Q: The target is a DUF6818 domain-containing protein from Phytophthora: MVQRGRRAGYHNYSVNEQMLLCTVAAEVKPLGRNMWEEVALEYNSRRGRSWLERDYDSLRRKFRNLYGKTKPTGNNDGFPPKLRPIALAHEVQYAIEMKGGAHVA

The starting nanobody, numbered sequentially along its chain, is: QVQLVESGGGLVQAGGSLRLSCAASGSISSINIMGWYRQAPGKERELVAAILFLGTTDYADSVKGRFTISRDNAKNTVYLQMNSLKPEDTAVYYCNFEDLSPDPSSGKLPDYWGKGTPVTVSS

The predicted pose of the binder on its target:
Amino acid sequence: MVQRGRRAGYHNYSVNEQMLLCTVAAEVKPLGRNMWEEVALEYNSRRGRSWLERDYDSLRRKFRNLYGKTKPTGNNDGFPPKLRPIALAHEVQYAIEMKGGAHVA
Amino acid sequence: QVQLVESGGGLVQAGGSLRLSCAASGSISSINIMGWYRQAPGKERELVAAILFLGTTDYADSVKGRFTISRDNAKNTVYLQMNSLKPEDTAVYYCNFEDLSPDPSSGKLPDYWGKGTPVTVSS
């Protein structure tokens, strides 16, 4: 039953998973598929015991989804937990672009 | 663990300026949020400003345009430049450090607080 395994609630990343993804991406600064495989190895070595193992394509697509959201215009509460992954993804993408000059695969 | 040492507080006349510093030491993750909160007598602790590790900032509305947060990652230090100070800025200012790497055993993000540095703005 393919449809149940693809429902948003079943495969969604928790806030903590999103934070680990962004942290690992910040450390690796991936410029292509091979480096996203490095992100996956590091993410899975550090994931919580109850967290799903994620392949490089899932991690890369989730990161692009976070970066694709509007950067939080911060007000009054700092970086609320819900918005931290989005803010962090934007900073991480900037760092990746500085490393590779905007030619991010 | 992370230790935070604040400095730069004191007494200043309204309209004046102060610069707060907070140095973090210990097991410092490079991927973090640092920030300043304040608590006035009889009030709850509130955010003043926060800064992500590459410089993205967030400010309380009450301080926008008057306060500037910045950081020096080589020194693991966050600064708060407070200009055009008002008596309502009188509070104890607390440094906050939040490690953005989840704790694998609990999944929680570790955070740390300084002991606070008093700021008094006289009218």

A: However believable, the structures and binding effects described here are computed predictions, not measurements.

Q: What happens with binder changes L52K and G107Q? L52 in CDR2 rests against target F79, A87 and E91, while the backbone of G107 in CDR3 hydrogen-bonds to target N16.

A: The variant is predicted to bind far worse, so the starting design remains the incumbent, the best so far. No reliable binding pose emerges. Burying a charged lysine beside target F79 and A87 is plausibly costly, even with E91 nearby, though the two changes are not separated here.

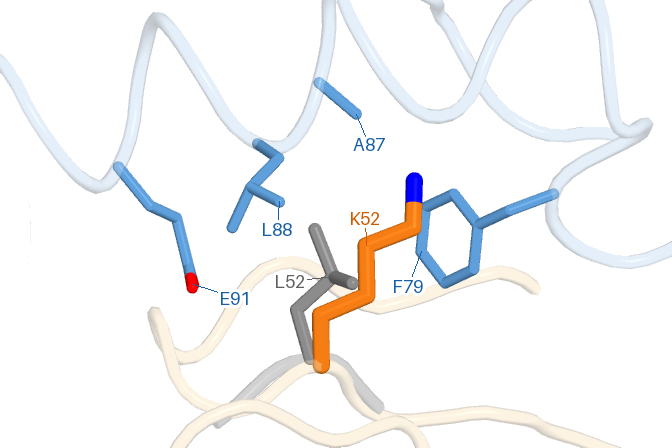
L52K overlaid on the earlier pose, with the old side chain gray, the new one orange, and target F79, A87, L88 and E91 blue. Throughout, dashed lines are the polar contacts of just the one model drawn; a bond that most other predictions lack is treated as absent in the text.

Q: How about T56V and T57V in CDR2? T56 touches target K71, F79 and E91, hydrogen-bonding to E91 through both backbone and side chain. T57 only grazes F79.

A: Predicted binding is worse, and the incumbent stays. V56 keeps the backbone bond but loses the side-chain bond and the K71 contact, while V57 remains peripheral. Elsewhere, binder D58 gains a bond to target G74, and binder G107 loses its bond to N16. Valine resembles threonine in shape but has no hydroxyl to offer E91, which may explain the decline.

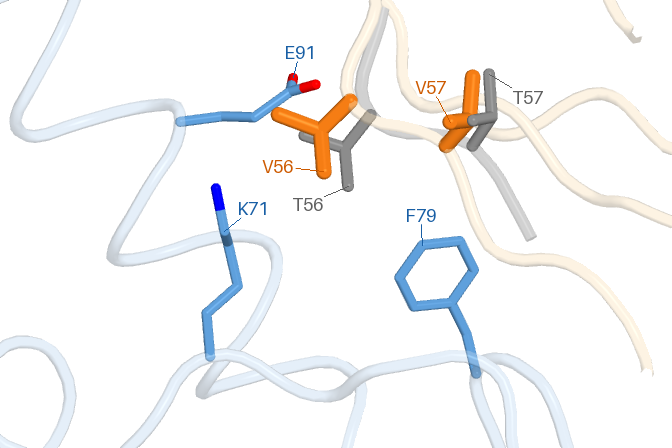
T56V and T57V with target K71, F79 and E91.

Q: What if L52P replaces the leucine beside target F79, together with D58K? D58, also in CDR2, bonds to the backbone of target N75 and G78 and lies against F79.

A: This pair is predicted to bind far worse and is dropped. Its placement is too uncertain to assign contacts. Proline may remove useful packing and distort CDR2, although the charge reversal at 58 could contribute.

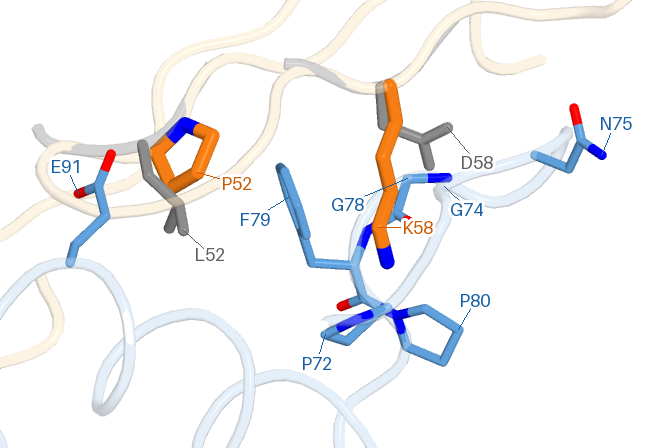
D58K and L52P overlaid on the earlier pose, with target P72, G74, N75, G78, F79, P80 and E91.

Q: What does L100F do alone? This CDR3 leucine contacts target M19 and L88, and its backbone bonds to T23.

A: Predicted binding is about the same, so the incumbent keeps its leucine. F100 still meets M19 and L88 but loses the T23 bond, and binder L109 picks up target N16. This greasy patch seems to accept either hydrophobic side chain.

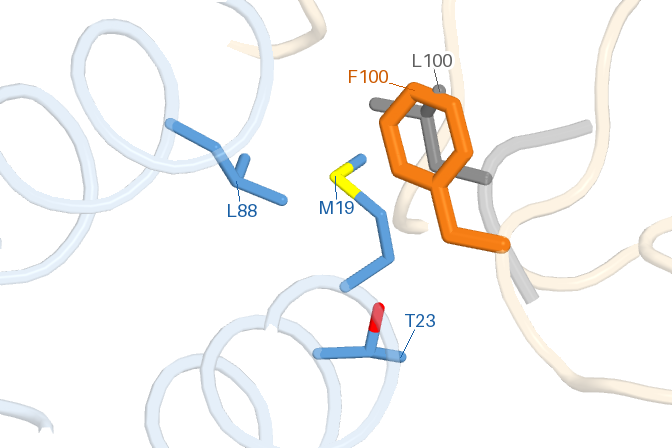
L100F with target M19, T23 and L88.

Q: And L52P with Y59D? L52 sits against target F79, A87 and E91, whereas Y59 in CDR2 just brushes N75 and N76.

A: The prediction is far worse binding, with no dependable pose, and neither change is kept. Every variant replacing L52 has fared badly with a different partner change. That suggests the leucine matters, though none tests it alone.

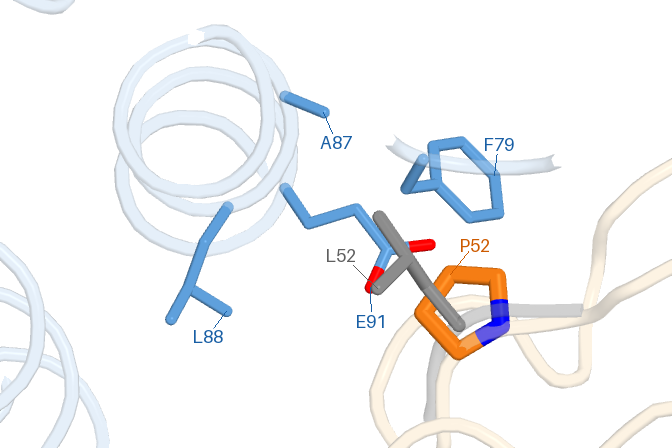
L52P overlaid on the earlier pose, with target F79, A87, L88 and E91.

Q: What about G107Y, at the glycine whose backbone bonds to target N16?

A: It leaves predicted binding essentially unchanged and is not adopted. Y107 makes no lasting contact with the target, so the N16 bond appears dispensable. This also points toward L52K as the likelier problem in the earlier pairing with G107Q.

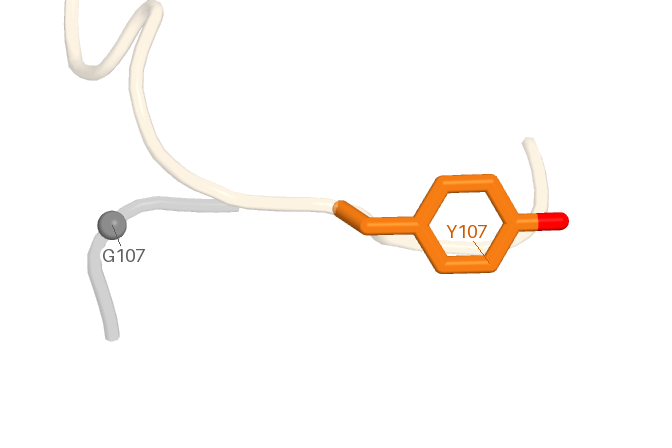
G107Y with the old binder overlaid on the new pose, and no target residue near enough to draw.

Q: How do F53K and L54V fare in CDR2? F53 leans on target L88, and L54 touches E91 and bonds to it through the backbone.

A: Together they are predicted to bind far worse, and the incumbent stands. No trustworthy pose shows why. Lysine may be a poor partner for the hydrophobic L88, and a beta-branched valine may disturb the backbone facing E91; either could be responsible.

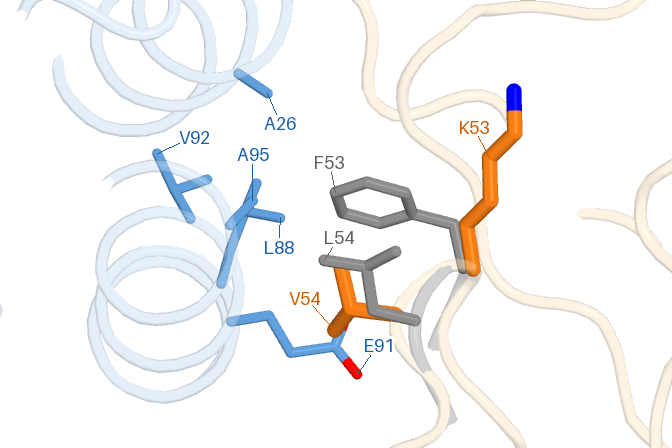
L54V and F53K overlaid on the earlier pose, with target A26, L88, E91, V92 and A95.

Q: E98 in CDR3 forms a salt bridge with target R84. What comes of E98Y?

A: The variant is predicted to bind worse, so E98 stays. The new contacts are uncertain, but tyrosine is bulky and neutral, and losing the negative charge opposite R84 is a likely cost.

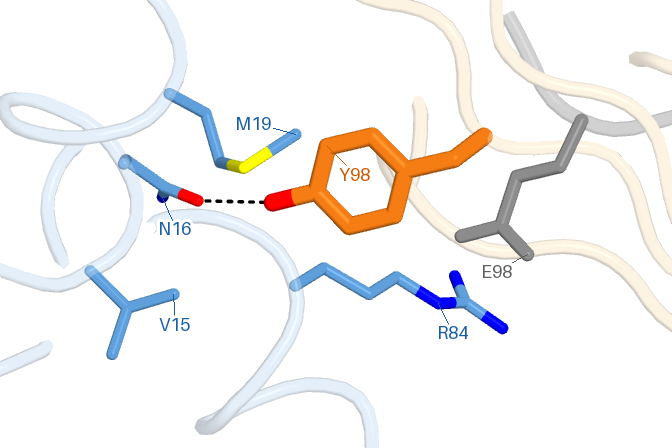
E98Y with target V15, N16, M19 and R84.

Q: What about I31W with L100Q? I31 in CDR1 touches target T23 and A26, and L100 contacts M19 and L88 while bonding to T23.

A: Binding is predicted to be worse, and both are discarded. With no settled pose, the reason is a guess: tryptophan may crowd the target helix, or polar glutamine may suit the hydrophobic patch less well than leucine and phenylalanine do.

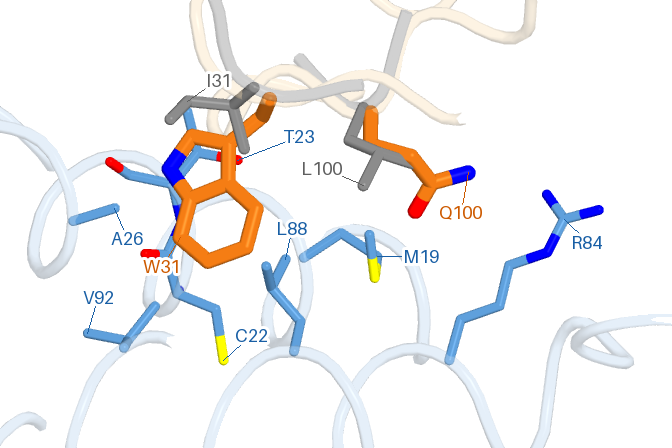
I31W and L100Q overlaid on the earlier pose, with target M19, C22, T23, A26, R84, L88 and V92.

Q: And I33W alone? This CDR1 isoleucine sits against target F79 and R84.

A: It is predicted to bind worse, leaving the incumbent in place. The binder cannot be positioned reliably. Tryptophan is also hydrophobic, so its size or shape is the probable difficulty.

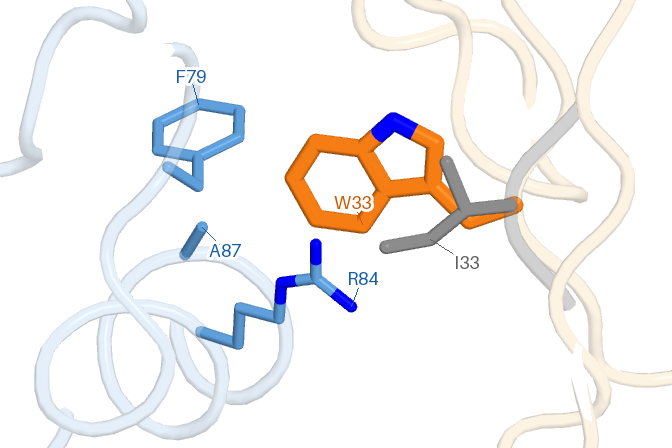
I33W with target F79, R84 and A87.

Q: G55 in CDR2 offers only a backbone bond to target E91. What does G55R do?

A: This variant is predicted to bind better and becomes the incumbent. R55 preserves that bond and reaches target Y94, although it comes near the like-charged K71. Binder L54 gains target A95 and binder P104 gains R47, while T56 loses its packing against target E91, and D58 against G78. A long side chain lying on the Y94 ring plausibly outweighs those costs.

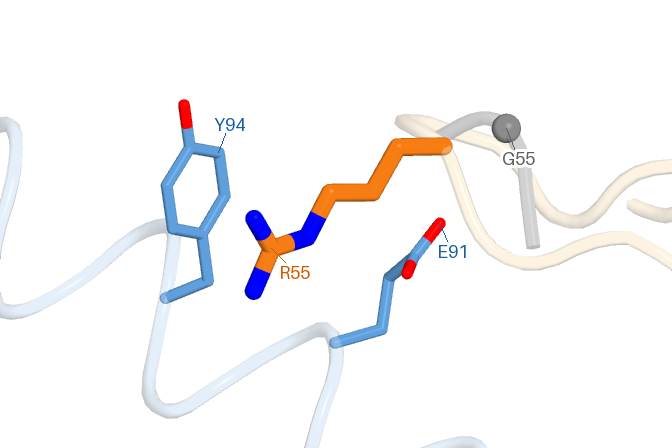
G55R with target E91 and Y94.

Q: What if R55G removes the arginine touching target Y94, while E98Q replaces the salt-bridge partner of target R84?

A: Predicted binding is worse, so R55 and E98 remain. G55 retains the E91 bond but cannot reach Y94, and binder L54 loses target A95. Q98 still hydrogen-bonds to R84, without the charge pairing. Both changes may contribute, given the earlier single changes at these positions.

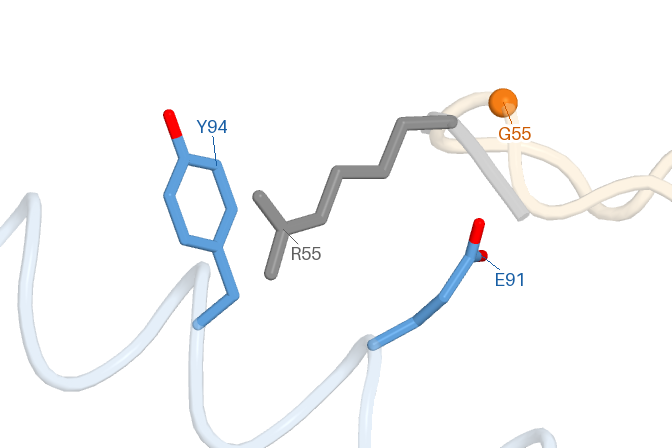
R55G with target E91 and Y94.

Q: How about R55Y with D58N? R55 meets target E91 and Y94. In this incumbent, D58 touches target G74 and F79 and bonds to the backbone of N76 and G78.

A: The two designs come out about level in predicted binding, and the incumbent is retained. Y55 contacts Y94 and E91 and keeps the backbone bond. N58 bonds to the backbone of target T73 and N75 and touches G74, G78 and F79. Unless opposing effects cancel, another large side chain can serve at 55, and 58 need not be negative.

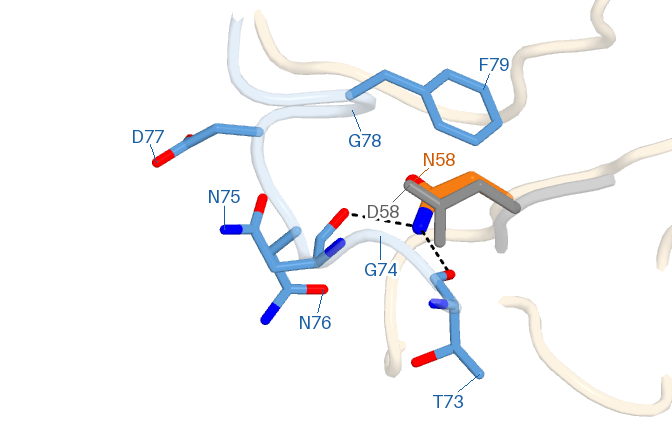
D58N with the target loop from T73 to F79.

Q: What happens when D58R replaces that loop-binding aspartate, alongside P102F? P102 in CDR3 touches target M19 and L20.

A: The pair is predicted to bind better, and both changes join the incumbent. R58 bonds to the backbone of target P72 and lies along T73, G74, G78 and F79. F102 contacts target N16, M19, L20 and W51, with a backbone bond to T23. Binder L100 gives up M19 and its T23 bond, while binder P104 gains L20. Both larger side chains probably cover more surface, but neither can be credited alone.

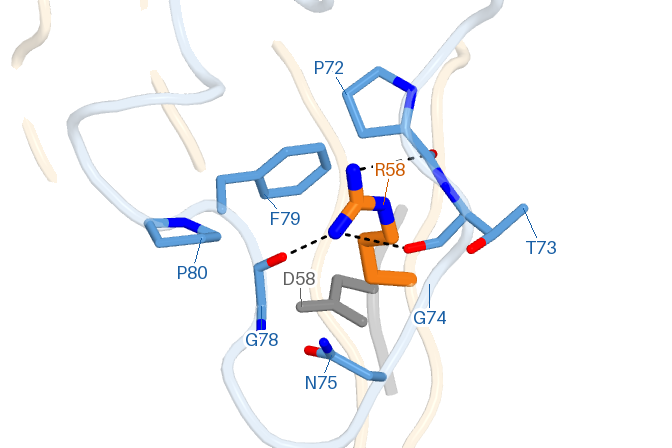
D58R with target P72, T73, G74, N75, G78, F79 and P80.

Q: What about R55A and P104W? R55 reaches target Y94, and P104 in CDR3 nestles against target L20, R47 and W51.

A: Worse binding is predicted, so neither carries forward. A55 keeps the E91 bond but loses Y94. W104 trades R47 and W51 for target N16 and M19, retaining L20 and adding a backbone bond to N16, while binder F102 loses N16. The result fits a benefit from reaching Y94, though the CDR3 rearrangement may also hurt.

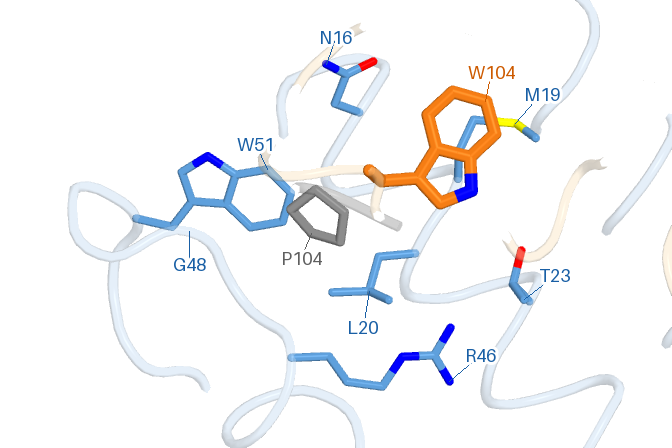
P104W with target N16, M19, L20, T23, R46, G48 and W51.

Q: And S30L with F53Y? S30 in CDR1 hardly reaches target E27, while F53 now touches target L88, E91 and V92.

A: This variant is predicted to bind better and takes over as incumbent. L30 rests on target A26 and E27. Y53 keeps L88 and bonds to E91 through its backbone. Binder P104 gains target R46 and G48, and binder R55 no longer sits close to target K71. Added packing and less repulsion may both help, but the two changes cannot be disentangled.

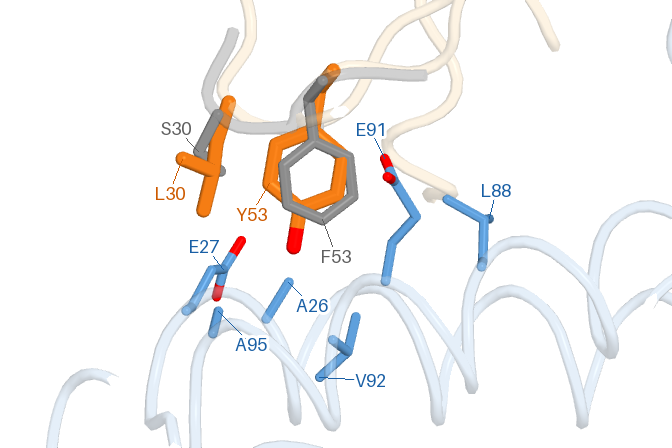
F53Y and S30L with target A26, E27, L88, E91, V92 and A95.

Q: Which design is best overall?

A: The one carrying S30L, F53Y, G55R, D58R and P102F, which has a confidently modelled interface and is predicted to bind far better than the start: QVQLVESGGGLVQAGGSLRLSCAASGSISLINIMGWYRQAPGKERELVAAILYLRTTRYADSVKGRFTISRDNAKNTVYLQMNSLKPEDTAVYYCNFEDLSFDPSSGKLPDYWGKGTPVTVSS

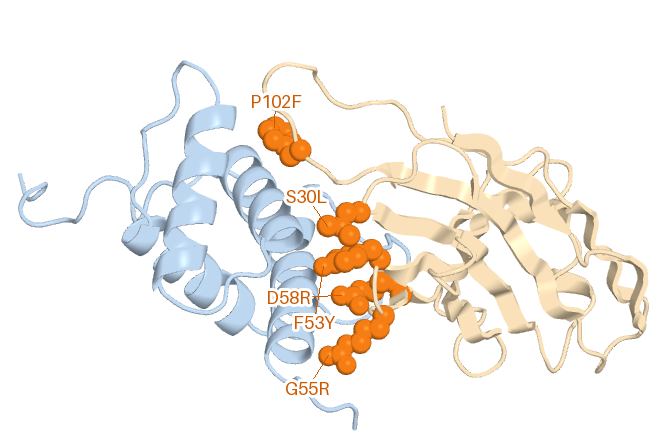
The whole final complex, with the target pale blue, the binder pale orange, and side chains that differ from the start as orange spheres.

Q: What does this target want from a binder?

A: The predictions favor a CDR2 that covers target F79, A87 and L88 while hydrogen-bonding to E91 through the backbone of binder residues 53 to 56. That suggests leucine at 52, an aromatic ring at 53, threonine at 56, and a side chain at 55 long enough to reach target Y94. Position 58 appears more flexible, with arginine fitting along the target loop.

In CDR3, they favor glutamate at 98 opposite target R84 and leucine or phenylalanine at 100. Phenylalanine at 102 and proline at 104, both near target W51, have support only from paired changes, as does leucine at 30 in CDR1.

They argue against tryptophan at 33 and losing the charge at 98. With less certainty about the individual changes, they also disfavor lysine at 52 or 53, proline at 52, removing the hydroxyl at 56, and combining bulk at 31 with a polar residue at 100.